# Side-chain swaps in a minibinder for a Phenylobacterium cupin protein

The target is a cupin domain-containing protein from Phenylobacterium, and the sequence used may represent one domain of it.

Target sequence: MIDWADRAWPGAVKPEWFAGQSEGRLAKPLGITQFGVNLVTLAPGAYSALRHWHAAEDEFVHVLSGELVLIDDHGEHVLTAGSSAGFPAGVANGHHLVNRSEAPATFLAVGSRRPGDEVVTYLDDEVGVVRK

Starting binder, 81 residues: QRYLKVKVDDTDKLSDEEIVEIVKAFGKVSEKEIKKRIKELKKEGKDDYQVLYYLLEYYYKEDVYIFVFPKSNLIAILLIN

Here is the predicted structure of the unmutated complex.
Amino acid sequence: MIDWADRAWPGAVKPEWFAGQSEGRLAKPLGITQFGVNLVTLAPGAYSALRHWHAAEDEFVHVLSGELVLIDDHGEHVLTAGSSAGFPAGVANGHHLVNRSEAPATFLAVGSRRPGDEVVTYLDDEVGVVRK
Amino acid sequence: QRYLKVKVDDTDKLSDEEIVEIVKAFGKVSEKEIKKRIKELKKEGKDDYQVLYYLLEYYYKEDVYIFVFPKSNLIAILLIN
């Protein structure tokens, strides 16, 4: 079980948002380096991340169980098991997921990796930008 | 994992001196060697943050995250293995 404390910097501004998040890295232990695959579980009330977008990395989400709300620049979108969402690199669409239901929800997060060339922009001014 | 918060003059443009001081904060590395590598990386077209990223990754062999806070003139560096 990965504690949000291991991802401390963005979560430090809103630690309660991530208290019910757990994440398993699926791709890295298999030696995969060109993209990440993470299995994420959100308890009721938990968020996937602060609202953000990626300059160089594509992001893909696929819901495995439960119900999640995708919040982006176009509004709120309910996702359930079998739903997918994509966030192409370089599209300034700040997004995240939140569990507003009464049961846990689980999704796969897949992202490309561009080490040294990535810029993550957070909509919250307290966080700013991450270069990675 | 290691953290460093640094006040900088301008988050849009890190000076070579600022880059040197940040890299040296994580370990003993020759300032002369760092300055040489800065010149090489800039000649390759890297921006200031790419230079900082590649130096940290090169010397310390960890995953590098550089948090940029323009309103506070701060950056924070996180090294994770």

The starting site centers on the target's C-terminal stretch, Asp125 to Lys132, which pairs with the binder's second strand. The target's Pro115–Asp117 loop meets the binder's third helix, and target Trp9 lies against the paired strand.

All structures and outcomes here are unverified predictions from a structural model. Each variant is compared with the parent sequence, the best design up to that point.

## 1. Y65F, F67H, V68I and A76Y

The main point about Y65F, F67H, V68I and A76Y is that together they are predicted to strengthen the interaction. On the binder's second strand, Phe65 keeps target Lys132 but releases Val130, and His67 trades contact with target Trp9 for a hydrogen bond to the Val127 backbone. Ile68 retains the backbone pairing with target Val129 and also reaches Arg131. On the third strand, Tyr76 meets target Trp9 and Gly11, where alanine made no stable contact.

The added polar anchor and buried surface may both help, although the pose shifts and no swap is isolated. This variant becomes the parent sequence.

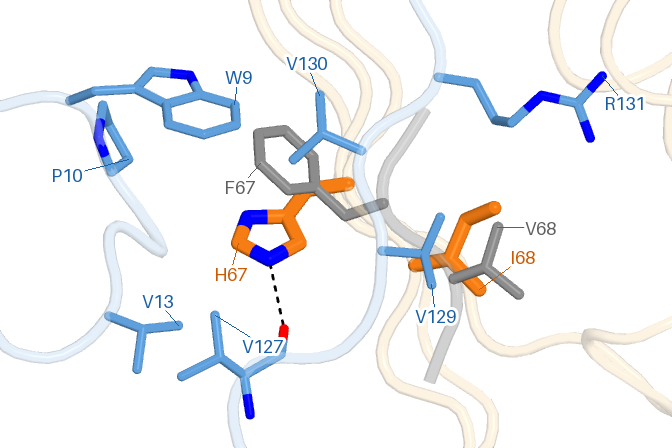
F67H and V68I near target Trp9, Val127, Val129 and Arg131, with old side chains gray, new ones orange and target residues blue. In every panel, a dashed line is a polar contact in that particular model; some don't hold up in repeat predictions, and the text doesn't count them.

## 2. F65W and L78M

With F65W and L78M, the modelled interaction is about as strong as before. Trp65 lies against target Lys132 as phenylalanine did, while Met78 on the third strand loses leucine's contact with target Trp9. The binder shifts, gaining first-strand contacts with target Trp4, Ala5 and Arg7 but losing the His67 hydrogen bond. These changes may cancel, and the parent sequence stays.

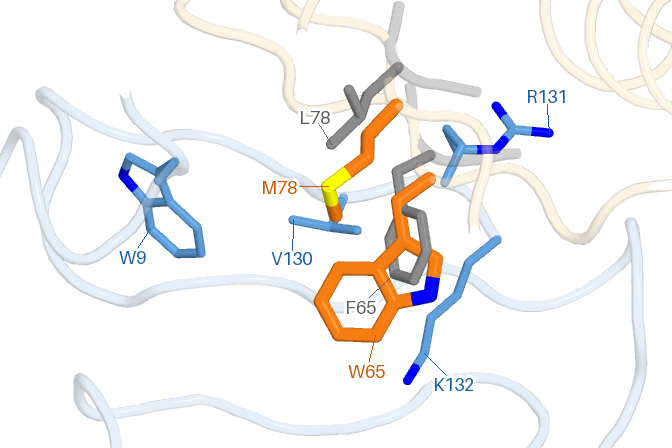
F65W and L78M with target Trp9, Val130, Arg131 and Lys132.

## 3. I66L, I68V, K71Y and Y76F

The set I66L, I68V, K71Y and Y76F is of interest because it is predicted to impair binding severely. No reliable complex emerges. In the parent sequence, Ile66 and Ile68 pair with the target strand, Tyr76 covers target Trp9 and Gly11, and loop residue Lys71 forms salt bridges with target Asp125 and Glu126. Three swaps are conservative, so losing the lysine's charge is a plausible but unproven cause.

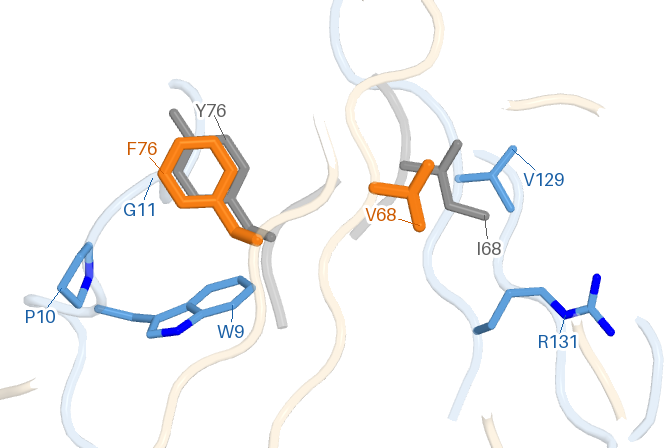
I68V and Y76F laid onto the earlier pose, near target Trp9, Gly11, Val129 and Arg131.

## 4. Y53E and I68K

If the binder takes Y53E and I68K, its complex is expected to form far less readily. The model cannot place it with confidence. Tyr53 on the third helix normally lies across target Pro115, Gly116 and Lys132, and Ile68 against Val129 and Arg131. Both swaps put charge into packed positions, and Lys68 could also repel the target arginine.

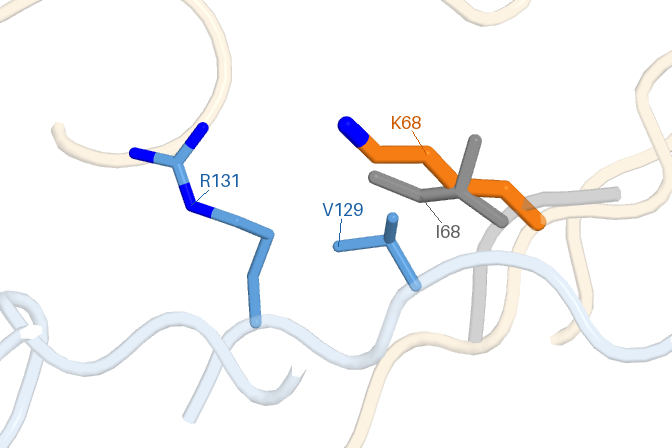
I68K laid onto the earlier pose beside target Val129 and Arg131.

## 5. D47F and Y76Q

Taken as a pair, D47F and Y76Q appear strongly to disfavor predicted binding. The binder's position becomes uncertain. Phenylalanine cannot replace the salt bridge from loop residue Asp47 to target Arg131, and glutamine offers target Trp9 no ring. The starting design has only alanine at position 76, which makes the lost salt bridge the likelier explanation.

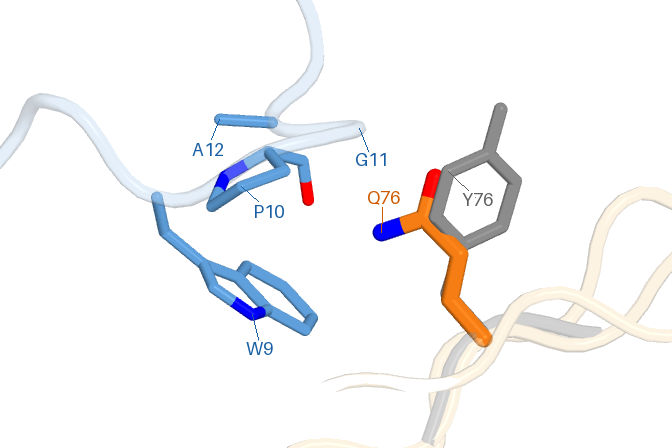
Y76Q laid onto the earlier pose near target Trp9, Pro10, Gly11 and Ala12.

## 6. Q50Y, Y53F, F65Q and N81Y

The computed affinity with Q50Y, Y53F, F65Q and N81Y trails far behind that of the parent sequence. On the third helix, Tyr50 replaces a hydrogen bond to target Asp117 with packing against Gly116 and Asp117, while Phe53 keeps tyrosine's contacts. Gln65 moves from target Lys132 to Val130, and the terminal Tyr81 loses a marginal contact with target Lys28. The shifted pose also lacks the His67 hydrogen bond, so lost polar anchors may contribute.

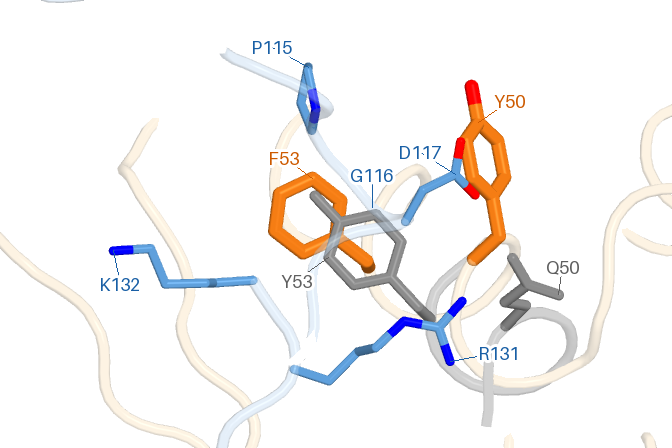
Y53F and Q50Y with target Pro115, Gly116, Asp117 and Lys132.

## 7. Q1G and V64A

What matters about Q1G and V64A is that they strengthen the predicted interaction. Gln1 only grazed target Asp6, whereas Gly1 forms a backbone hydrogen bond with target Arg7. Position 64 remains at the fringe of target Arg131 and Lys132. As the pose shifts, binder Arg2 meets target Trp4, and binder Tyr3 leaves Pro10 to pair with Ala5 and lie against Arg7.

Glycine's flexibility may let the first strand pair further along the target's N-terminal strand. The new Trp4 and Ala5 contacts also arise in variants 2 and 6, so they alone do not explain the gain. This variant becomes the parent sequence.

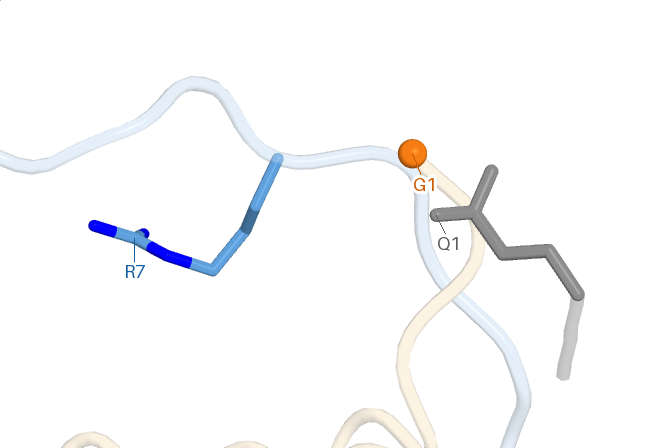
Q1G beside target Arg7, with the old binder laid onto the new pose.

## 8. L4V, K7L, E21Y and Y54K

Owing to L4V, K7L, E21Y and Y54K, the modelled interaction is undermined. On the first strand, the shorter Val4 loses target Ile2 and Trp4, and Leu7 loses both pairing and packing with target Met1. Tyr21 on the first helix makes no lasting contact. Lys54 only brushes target Pro115, whereas tyrosine covered Gly116 and hydrogen-bonded to Asp117. The pose shifts, and two separate parts of the interface seem to loosen.

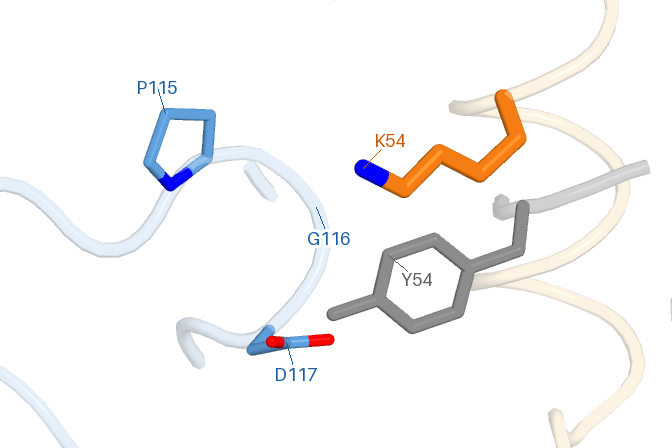
Y54K with target Pro115, Gly116 and Asp117.

## 9. Y3F, V6I, E21D and D47E

The combination Y3F, V6I, E21D and D47E merits attention because it greatly impairs predicted binding. No dependable pose is found. In the parent sequence, Tyr3 engages target Ala5 and Arg7, Val6 contacts Ile2, Glu21 skims Ile2, and Asp47 bridges to Arg131. Every swap is conservative, and these contacts do not explain so large a loss.

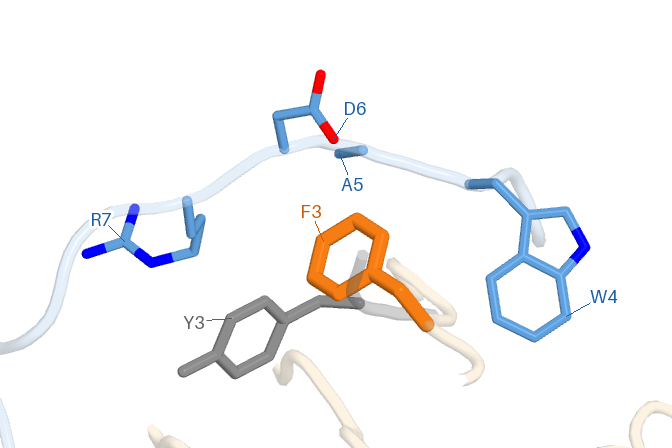
Y3F laid onto the earlier pose beside target Trp4, Ala5, Asp6 and Arg7.

## 10. L4E, I22T, F26M and I66M

If the binder carries L4E, I22T, F26M and I66M, the complex should, by prediction, form much less readily. Its geometry is unresolved. Binder Leu4 and first-helix Phe26 normally enclose target Trp4, with Leu4 and, marginally, Ile22 meeting Ile2. Adding charge and removing a ring probably spoils this hydrophobic patch. Met66 may also support the pairing with target Arg131 less well than the strand-favoring isoleucine.

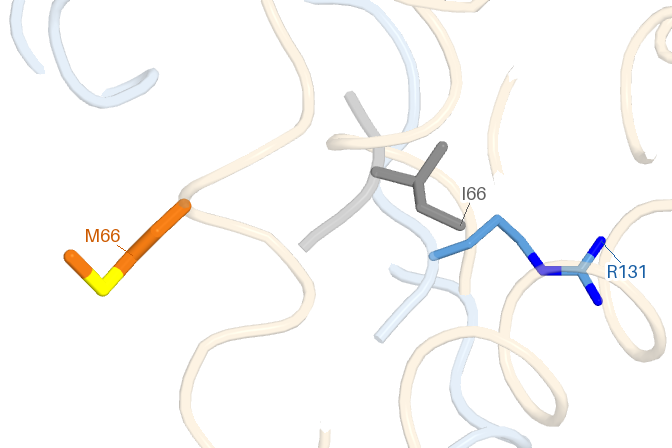
I66M laid onto the earlier pose beside target Arg131.

## 11. Y54N, A64V, H67Y and Y76L

Taken together, Y54N, A64V, H67Y and Y76L appear to disfavor binding in the model. Asn54 loses target Gly116 and Asp117, and Val64 stays peripheral. Tyr67 hydrogen-bonds to the backbone of target Trp9 instead of Val127, while Leu76 moves from target Arg7 to Trp9. The binder's first strand also loses backbone bonds to target Asp3 and Ala5, which may outweigh the extra contact around Trp9.

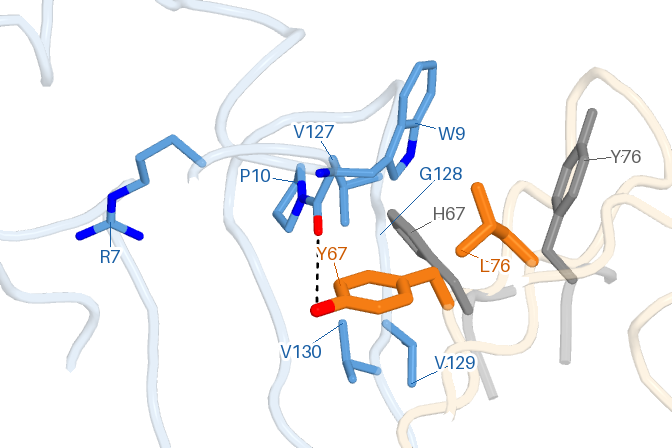
H67Y and Y76L with target Arg7, Trp9, Pro10, Val127 and Val130.

## 12. V6D and K71L

The predicted affinity with V6D and K71L falls far below that of the parent sequence. The model settles on no trustworthy arrangement. Asp6 puts a charge where valine met target Ile2, and Leu71 cannot form salt bridges with target Asp125 and Glu126. Either mismatch could be responsible.

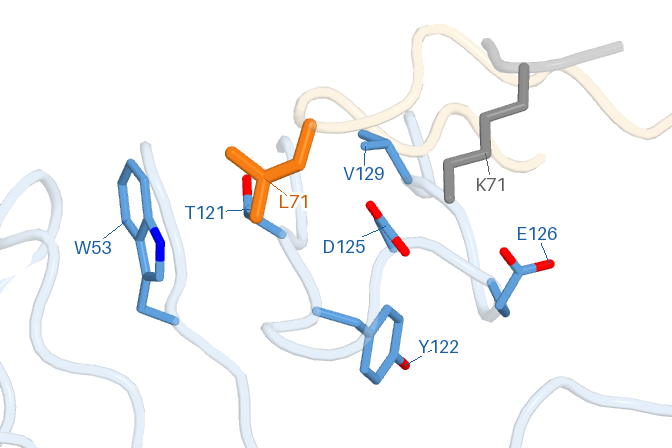
K71L laid onto the earlier pose near target Asp125 and Glu126.

## 13. K7M, F26Y, I68V and F69A

The key finding for K7M, F26Y, I68V and F69A is a sharp weakening of the predicted interaction. No convincing pose remains. In the parent sequence, these positions contact target Met1, Trp4, Val129 with Arg131, and Arg7, respectively. Val68 and Ala69 both remove bulk from the second strand and may leave gaps, although the four effects cannot be separated.

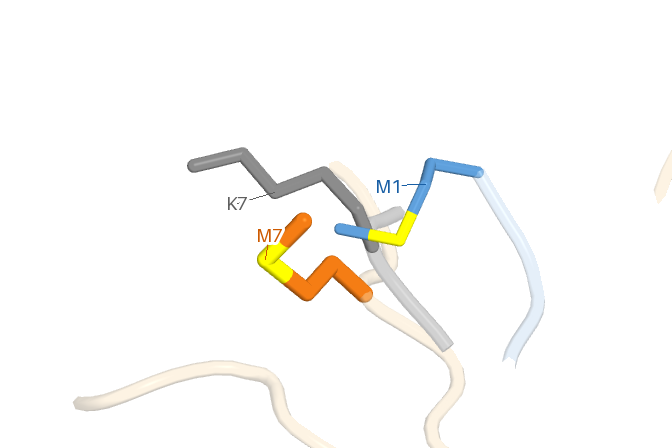
K7M laid onto the earlier pose beside target Met1.

## 14. Y49S and F65V

As a result of Y49S and F65V, the computed interaction is heavily undermined. The binder has no well-defined placement. Tyr49 on the third helix normally rests against target Arg131, and Phe65 now sits against Trp9 and Val130. The smaller replacements probably cannot fill the space left by these rings.

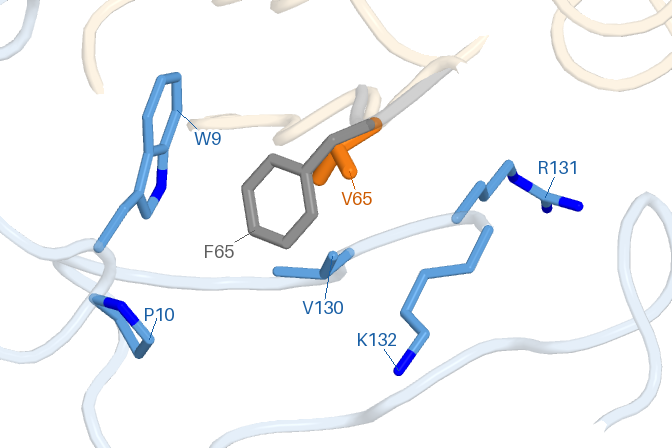
F65V with target Trp9, Val130, Arg131 and Lys132.

## 15. E21R and Y53F

The pair E21R and Y53F is notable because it is expected to impair binding. Arg21 makes fuller contact with target Ile2, and Phe53 preserves the contacts with target Pro115, Gly116 and Lys132. Elsewhere, binder Tyr3 and His67 gain packing, but Tyr54 loses its hydrogen bond to target Asp117, Phe65 releases Val130, and Ile66 loses packing with Arg131. The cost therefore seems indirect.

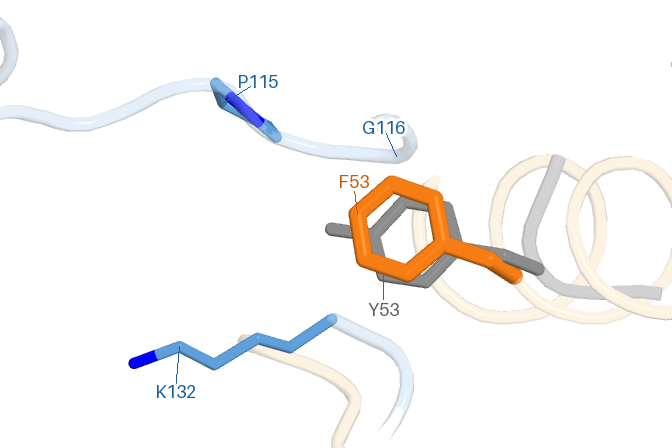
Y53F with target Pro115, Gly116 and Lys132.

## 16. K5R, A64L, F65M and F69Y

If the binder receives K5R, A64L, F65M and F69Y, the modelled complex forms less readily. Arg5 keeps its backbone pairing with target Asp3, adds a salt bridge to it and reaches Met1. Leu64 remains peripheral, Met65 exchanges target Trp9 for Lys132, and Tyr69 moves from target Arg7 to Val127. Binder His67 loses its hydrogen bond and Tyr76 leaves target Arg7, losses that the new contacts apparently do not offset.

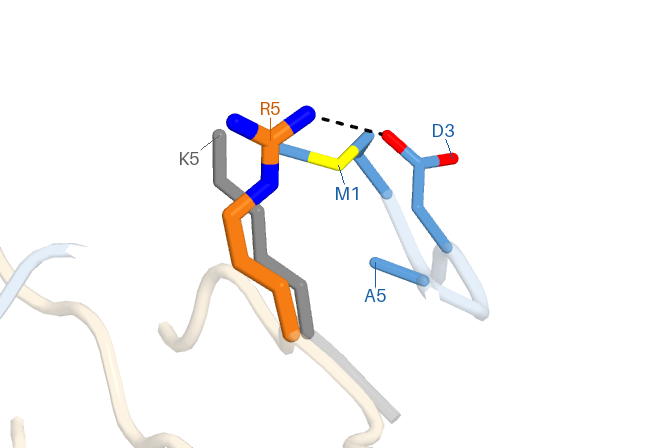
K5R with target Met1, Asp3 and Ala5.

## Final design and target preferences

The best design is variant 7, which carries Q1G, V64A, Y65F, F67H, V68I and A76Y. It has a confidently modelled interface and is predicted to bind better than the starting design.

Final sequence: GRYLKVKVDDTDKLSDEEIVEIVKAFGKVSEKEIKKRIKELKKEGKDDYQVLYYLLEYYYKEDAFIHIFPKSNLIYILLIN

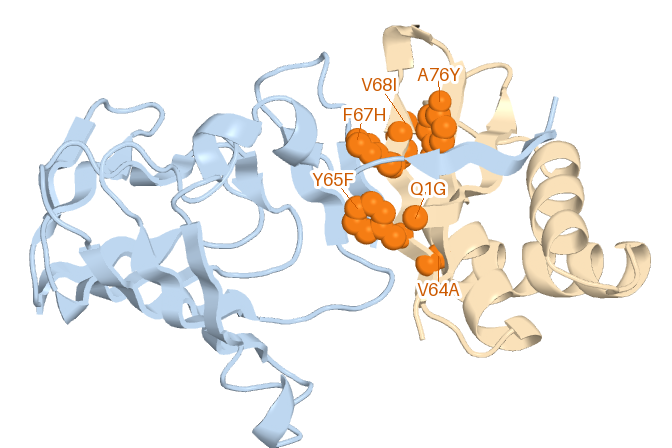
The final complex, with the target pale blue, the binder pale orange and side chains that differ from the start shown as orange spheres.

The predictions favor a binder that pairs with both ends of the target chain, though individual preferences are inferred from combined swaps. Binder positions 1, 3, 5 and 7 bond to the backbone of target Arg7, Ala5, Asp3 and Met1, with glycine favored at position 1. Hydrophobic Leu4, Val6 and Phe26 cover target Ile2 and Trp4. Binder Ile66 and Ile68 pair with target Arg131 and Val129, while His67 bonds to the Val127 backbone.

Around these strands, the model favors aromatic side chains at binder positions 49, 53, 54, 65, 69 and 76. It also favors Asp47 opposite target Arg131, Lys71 opposite Asp125 and Glu126, and hydrogen-bond donors at positions 50 and 54 for Asp117. The changes to avoid are adding charge at packed positions, shrinking the interface rings and removing the salt bridges at positions 47 and 71.